# Mutations in a nanobody against the toxin YoeB

YoeB is a bacterial toxin that cleaves messenger RNA. The site addressed here combined β-strands and neighboring loops, with aromatic and aliphatic side chains lying among charged and polar ones.

Target sequence: MKLIFSEQSWSDYLYWQQIDKKIIKRINELIKDIKRTPFSGIGKPEPLKHNLAGFWSRRITDEHRLIYRITDSAIEIASCRYHY

Starting nanobody (VHH) sequence: EVQLVESGGGVVQPGRSLRLSCAASGFSLRYYVMHWVRQAPGKGLEWIGNIAFGGVTEYNPSLKSLVTISRDDSTNTLYLQMNSLRAEDTAIYYCARQERTLDLNAPVEFDSWGKGTLVTVSS

Computed backbone of the complex, before any changes:
Amino acid sequence: MKLIFSEQSWSDYLYWQQIDKKIIKRINELIKDIKRTPFSGIGKPEPLKHNLAGFWSRRITDEHRLIYRITDSAIEIASCRYHY
Amino acid sequence: EVQLVESGGGVVQPGRSLRLSCAASGFSLRYYVMHWVRQAPGKGLEWIGNIAFGGVTEYNPSLKSLVTISRDDSTNTLYLQMNSLRAEDTAIYYCARQERTLDLNAPVEFDSWGKGTLVTVSS
Repeated sequence: MKLIFSEQSWSDYLYWQQIDKKIIKRINELIKDIKRTPFSGIGKPEPLKHNLAGFWSRRITDEHRLIYRITDSAIEIASCRYHY
Repeated sequence: EVQLVESGGGVVQPGRSLRLSCAASGFSLRYYVMHWVRQAPGKGLEWIGNIAFGGVTEYNPSLKSLVTISRDDSTNTLYLQMNSLRAEDTAIYYCARQERTLDLNAPVEFDSWGKGTLVTVSS
């Protein structure tokens, strides 16, 4: 299964890599758990709606979310900074 | 080749129920946001609702109590259940696939449509 980052989410990932390695570790834990169980698990997964239908959210911290989508071949990360 | 084929339309009496089907091929509908849209004679398109990954549904508030969207991943088929049909529900009913994008600010666009199935509600 591929892991795909958008331009935004890759920029977010690099930001965290420089600023806070605990956040990177948390993001990596979330991604592993998404592979195992896309709809449930750590980070209080919830589906997004309206213009964001098809995406899911998991909590990184109170202020930050991992926004992702599952396809037949990939986990696609749309954002991993801020609250959407 | 991506294809969507609606079926189940026809002439029905007011007050009856009807289930429409949309057979998908060339992709797995489980991983896309799928929509039902209708067009009454002489009118514009009216959004009915969608179903997304995980079985999550949304509906047009004006139709919410009358319709249910579901899917069967094993047959790759999308459904629209309509209840208590009225003359104003006469329309061509389409299923449509939402284009995927990772841009969270992009507008919703549809990249595949069926040809539609006609439902006529008449006594």

All structures and binding effects were computed, not measured, and may be mistaken. Residues were numbered sequentially along each chain, not by an antibody scheme.

Initially, the nanobody's CDR1 loop lay against target I70, T71 and D72. CDR2 reached target F39, P47, K49 and H50, while CDR3 extended from target R69 across F55, I67 and A78 to Y84. Each mutant was built from and compared with the current lead, the best design up to that point.

## Q98→Y

Q98→Y in CDR3 was predicted to destabilize the complex and was dropped. The glutamine had only grazed target A53, whereas tyrosine hydrogen-bonded to the backbone of target N51. Binder R100 rearranged its contacts, and packing against target P38, R69 and I70 was lost, suggesting that the larger ring disturbed its surroundings.

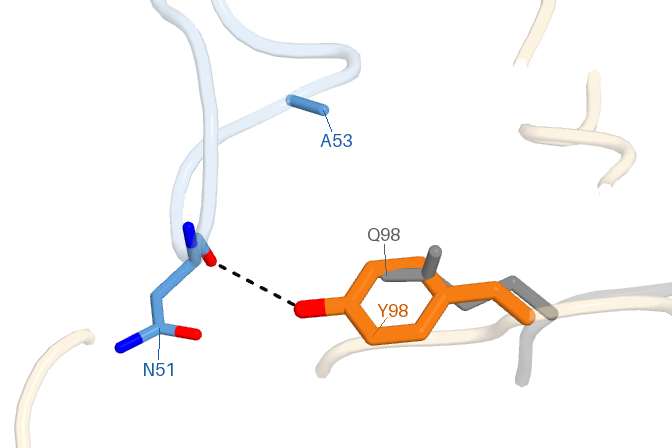
Q98→Y near target N51 and A53, with the old side chain gray, the new one orange and target residues blue. Throughout, dashed lines are the polar contacts of just the one model drawn; a bond that most other predictions lack is treated as absent in the text.

## Y31→F

Y31→F in CDR1 was predicted to stabilize the complex, and this mutant became the current lead. Both rings packed against target I70, T71 and D72, so the hydroxyl appeared dispensable. Binder F53 lost its contact with target P38, and nothing in the contacts explained the gain.

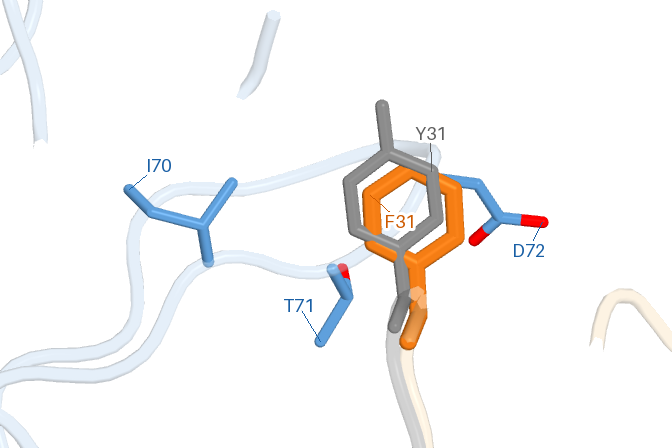
Y31→F beside target I70, T71 and D72.

## V33→F, F53→L and V108→H

Together, V33→F, F53→L and V108→H, one in each CDR, were predicted to destabilize the complex severely and were discarded. The original residues had contacted target A53, the F39/I70 pair and N51, respectively. The mutant could not be placed reliably on the target, leaving its contacts and the responsible mutation unknown.

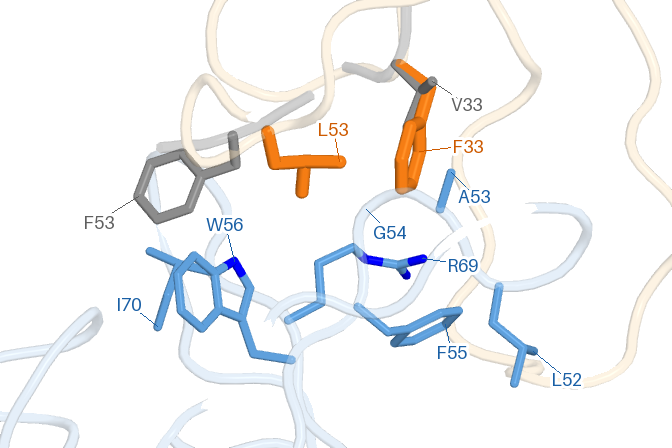
F53→L and V33→F overlaid on the earlier design's pose, near target A53, G54, F55, W56 and I70.

## F53→P

With F53→P in CDR2, predicted stability was essentially unchanged, so the current lead was retained. Proline kept the contact with target F39, gave up I70 and formed a hydrogen bond from its backbone to target W56. The new bond may have offset the lost aromatic packing.

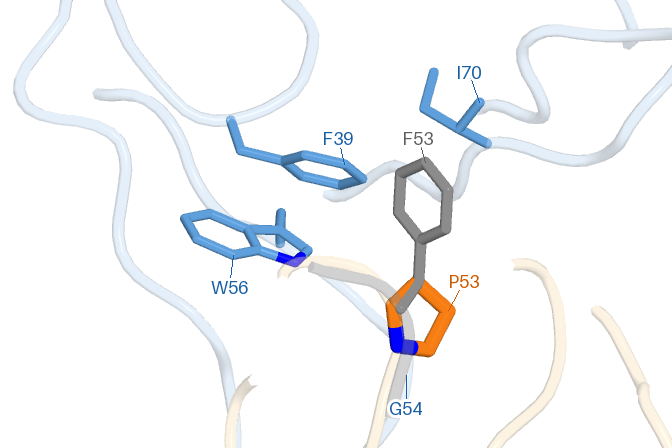
F53→P with target F39, G54, W56 and I70.

## G54→P

The adjacent CDR2 mutation, G54→P, was predicted to stabilize the complex and was carried forward. Glycine had scarcely reached target F39, whereas proline packed against both F39 and W56, although binder F31 lost target I70. The proline ring probably offered these aromatic residues a nonpolar surface, and it may also have stiffened the loop.

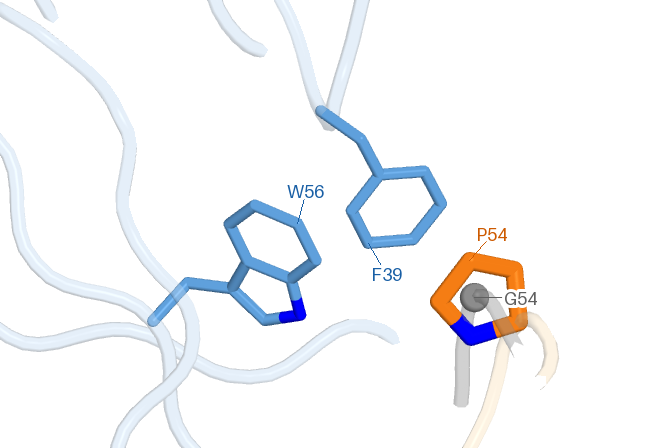
G54→P beside target F39 and W56.

## F31→Q, E58→Q and T101→D

The combination of F31→Q, E58→Q and T101→D was predicted to destabilize the complex and was not kept. Binder Q31 gained hydrogen bonds to target D72, binder R30 formed a salt bridge there, and binder D101 preserved a backbone bond to target R69. However, Q58 in CDR2 lost the packing and side-chain hydrogen bond with target H50, and binder F53 and R100 lost target I70 and T71, respectively. These losses may have outweighed the new polar contacts.

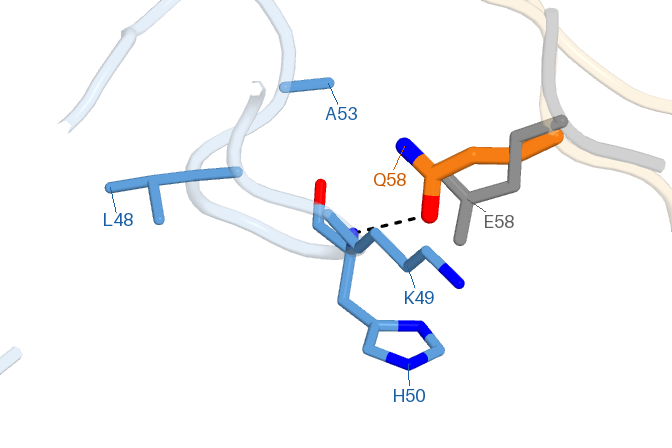
E58→Q near target L48, K49, H50 and A53.

## E58→N

On its own, E58→N was predicted to destabilize the complex greatly, so glutamate stayed. It had packed against target K49 and H50 and hydrogen-bonded to both the backbone and side chain of H50. Asparagine made only marginal contact, probably because it is one carbon shorter, and it also lacked a charge to complement the lysine.

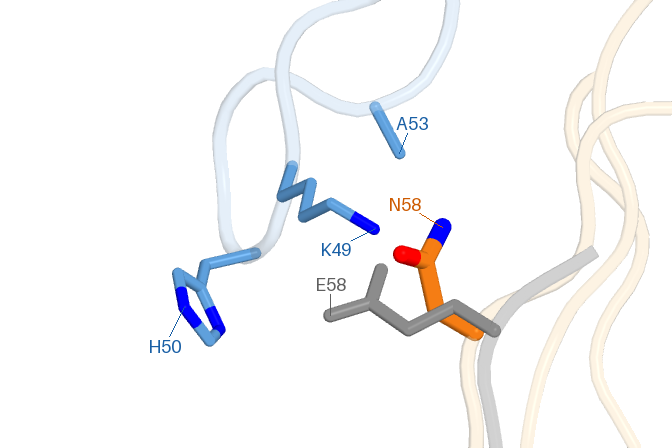
E58→N with target K49, H50 and A53.

## L104→R

A large destabilization was predicted for L104→R in CDR3, which was rejected. Leucine had nestled among target L52, F55, I67, A78 and Y84. Arginine hydrogen-bonded to target S79 and Y84 but packed only against Y84. These polar bonds appeared to be a poor exchange for covering a hydrophobic patch.

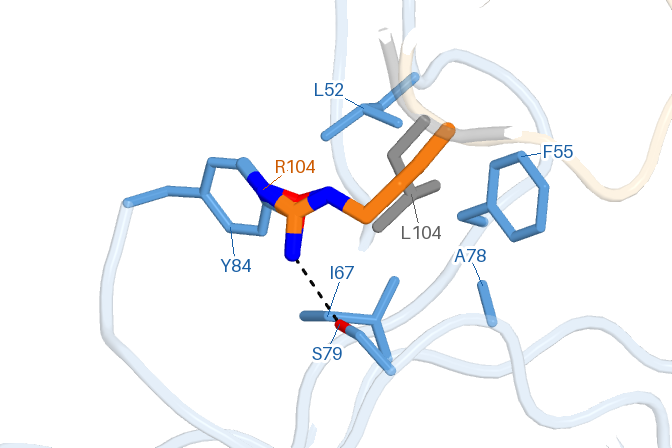
L104→R among target L52, F55, I67, A78, S79 and Y84.

## L102→T

L102→T, also in CDR3, was predicted to destabilize the complex sharply and was set aside. Leucine had spanned target S6, F55, E76 and A78, whereas threonine retained only S6. The shorter, more polar side chain probably left much of this surface uncovered.

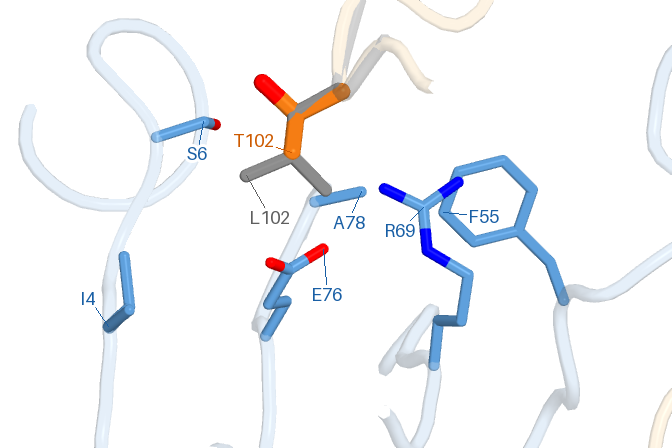
L102→T near target S6, F55, E76 and A78.

## F31→Y, E58→R and Q98→M

The mutant carrying F31→Y, E58→R and Q98→M was predicted to form a far less stable complex and was abandoned. No dependable binding arrangement emerged, so contacts could not be compared. Reversing the charge of binder E58 beside target K49 was a plausible cause, but was not tested alone.

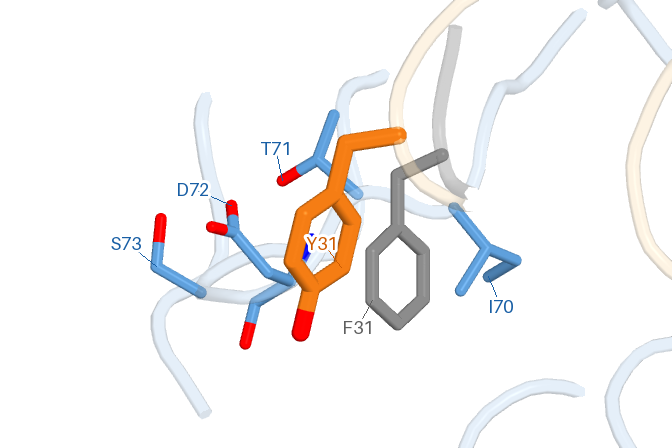
F31→Y overlaid on the earlier design's pose, beside target I70, T71, D72 and S73.

## R100→Q

R100→Q in CDR3 was predicted neither to stabilize nor to destabilize the complex appreciably, and the current lead stood. Arginine had packed against target R69 and T71, placing its positive charge near that of R69. Glutamine kept only the R69 contact, so relief of repulsion may have balanced the lost packing.

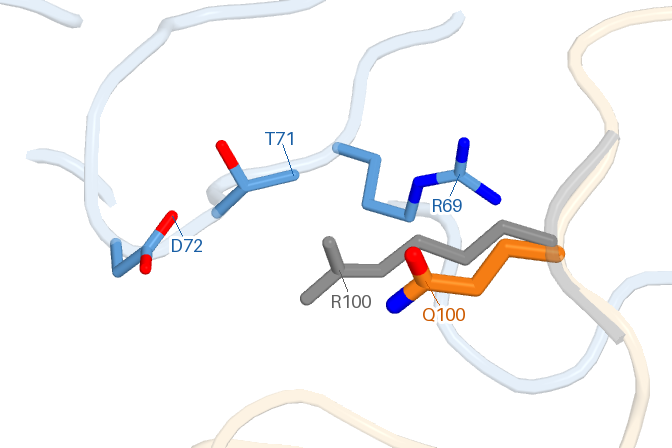
R100→Q with target R69, T71 and D72.

## R100→N

At the same position, R100→N was predicted to destabilize the complex and was dropped. Like glutamine, asparagine removed the charge, kept target R69 and lost T71. The contacts did not distinguish the two amides, although the shorter one may have fitted less comfortably.

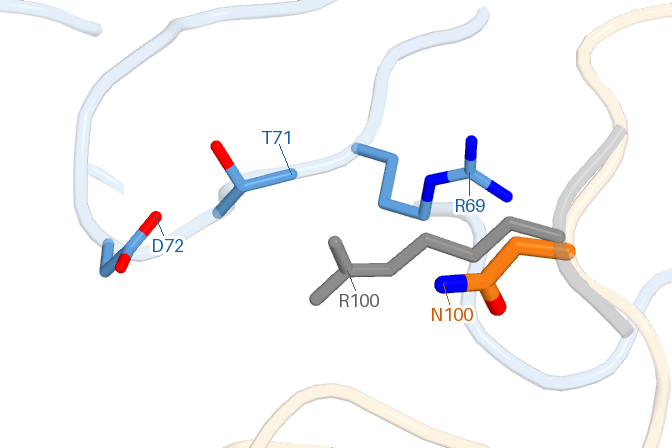
R100→N with target R69, T71 and D72.

## R100→S, L102→I and V108→K

Three CDR3 mutations, R100→S, L102→I and V108→K, left predicted stability about level and were not adopted. Serine replaced the like-charge pairing with a hydrogen bond to target R69. Isoleucine kept target S6, E76 and A78 but lost F55, while lysine packed against target N51 as valine had. Gains and losses may have cancelled.

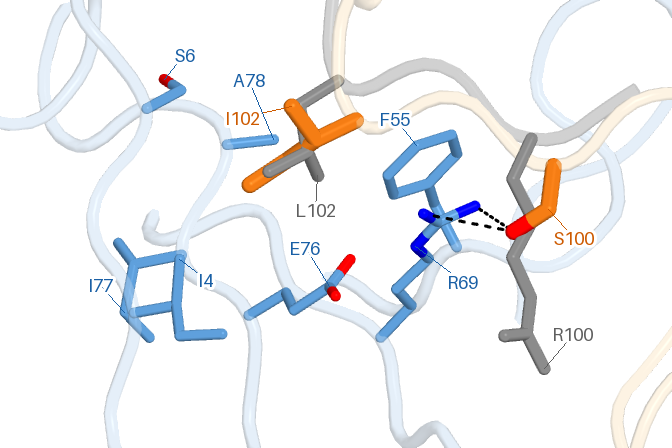
L102→I and R100→S near target S6, F55, R69, E76 and A78.

## F31→K, F53→W and L102→H

Combining F31→K, F53→W and L102→H was predicted to destabilize the complex strongly, and none was retained. Tryptophan preserved packing against target F39 and I70, but lysine found no lasting partner and histidine only skimmed the target. Binder P54 and R100 also lost packing. New salt bridges, from binder R30 to target D72 and binder R100 to target E76, apparently could not compensate.

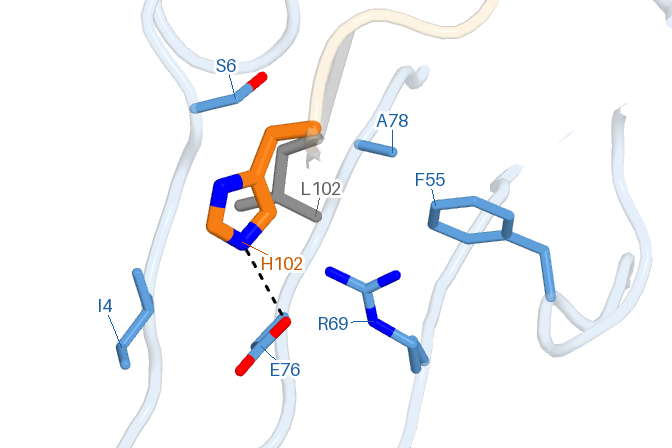
L102→H near target S6, F55, R69, E76 and A78.

## F31→G, T101→V and L104→G

F31→G, T101→V and L104→G were jointly predicted to destabilize the complex, leaving the current lead in place. Valine maintained the backbone bond to target R69, but binder G31 had no persistent contact and G104 merely brushed target L52 and Y84. Binder L102 gained target I77, while CDR2 lost target I70 and W56. Removing two large nonpolar side chains probably cost too much packing.

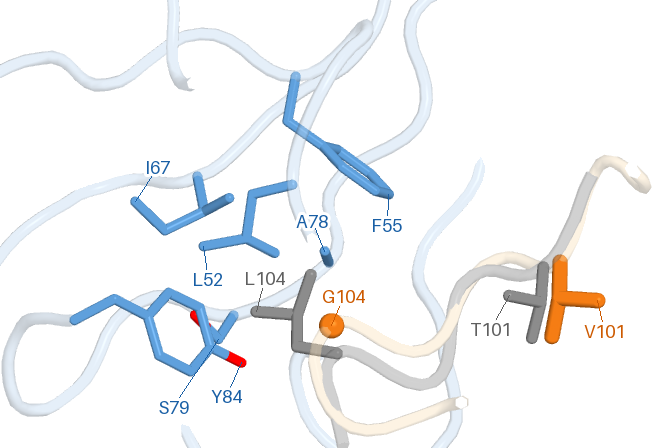
L104→G and T101→V with target L52, F55, I67, A78 and Y84.

## F31→Q, R100→Y and L104→R

Destabilization was predicted for F31→Q, R100→Y and L104→R together, and the mutant was discarded. Glutamine hardly touched target D72, and arginine again traded most of leucine's packing for hydrogen bonds, here to target S79 and the H83 backbone. Tyrosine packed against and hydrogen-bonded to target R69 and E76, and binder R30 paired with target D72. These additions might explain why the penalty was milder than for L104→R alone.

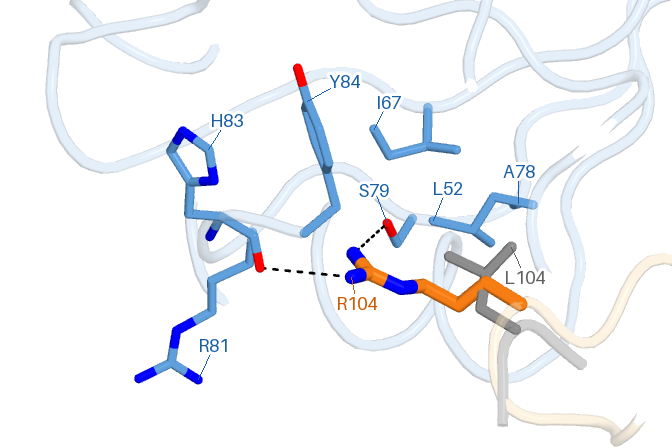
L104→R near target L52, I67, S79, H83 and Y84.

## A52→W

A52→W in CDR2 was predicted to destabilize the complex severely, so alanine remained. It had made only glancing contact with target G54, whereas tryptophan packed against target P47, L48, A53 and G54. The added contacts did not explain the result, but binder F53 lost target I70, suggesting that the bulky indole displaced the loop.

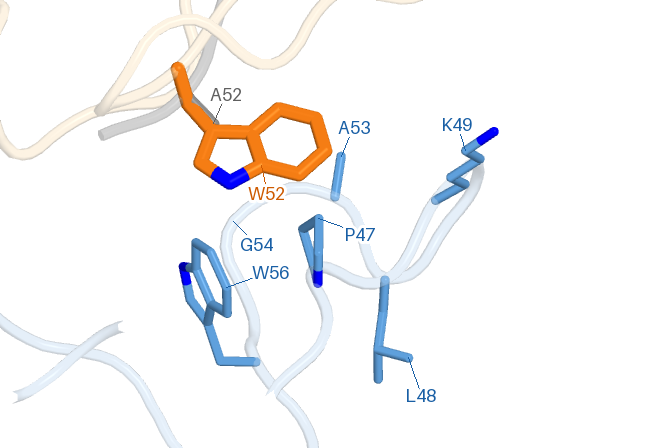
A52→W among target P47, L48, A53, G54 and W56.

## F31→Y, R100→Q and T101→V

Together, F31→Y, R100→Q and T101→V were predicted to stabilize the complex, and all three entered the current lead. The restored tyrosine contacted target T71 and D72 as phenylalanine had. Glutamine lost T71 but packed against target R69 without a like charge. Valine lost the backbone bond to R69 and only grazed target F55 and R69. Because R100→Q alone had been neutral and phenylalanine had earlier outperformed tyrosine, the gain may have depended on valine or on the combination. The contacts did not settle this.

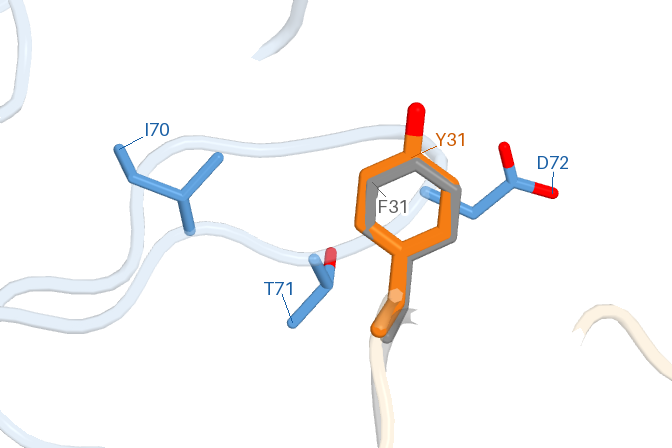
F31→Y beside target I70, T71 and D72.

## P54→G

The CDR2 reversion P54→G was predicted to destabilize the complex, and proline was kept. Packing against target F39 and W56 dwindled to faint contact, although binder Y31 regained target I70. This mirrored G54→P and supported a contribution from proline in a second sequence background.

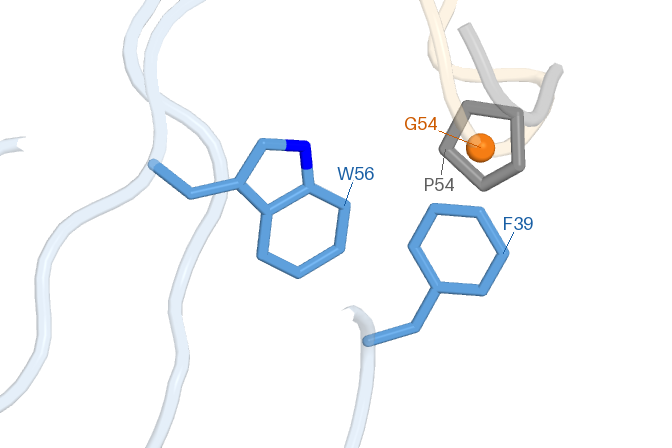
P54→G beside target F39 and W56.

## The final design

The best design overall differed from the start by G54→P, R100→Q and T101→V, with binder position 31 back at tyrosine. It was predicted to form a far more stable complex than the starting nanobody, and its interface was modelled with confidence.

Final sequence: EVQLVESGGGVVQPGRSLRLSCAASGFSLRYYVMHWVRQAPGKGLEWIGNIAFPGVTEYNPSLKSLVTISRDDSTNTLYLQMNSLRAEDTAIYYCARQEQVLDLNAPVEFDSWGKGTLVTVSS

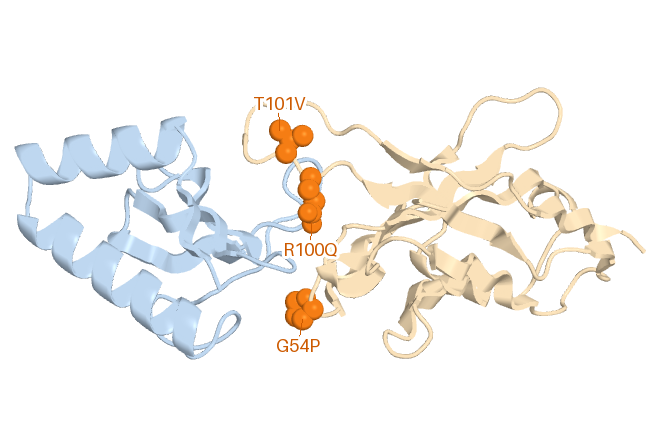
The whole final complex, with the target pale blue, the binder pale orange and side chains that differ from the start as orange spheres.

## What the predictions favored against YoeB

The predictions favored aliphatic side chains in CDR3, with binder L104 against target L52, F55, I67, A78 and Y84, and binder L102 across target S6, F55, E76 and A78. Isoleucine at 102 was tolerated in one combination. In CDR2, they favored the reach and negative charge of E58 beside target K49 and H50, and proline at 54 against target F39 and W56.

Other binder positions allowed more choice: either aromatic residue tried at 31, and phenylalanine or proline at 53. Near target R69, neutral Q100 did best when accompanied by V101 and Y31.

The predictions disfavored bulky aromatics at binder positions 52 and 98, shortening and neutralizing E58, and polar or charged replacements for L102 and L104. Extra hydrogen bonds and salt bridges did not make up for losing the packing of those two leucines.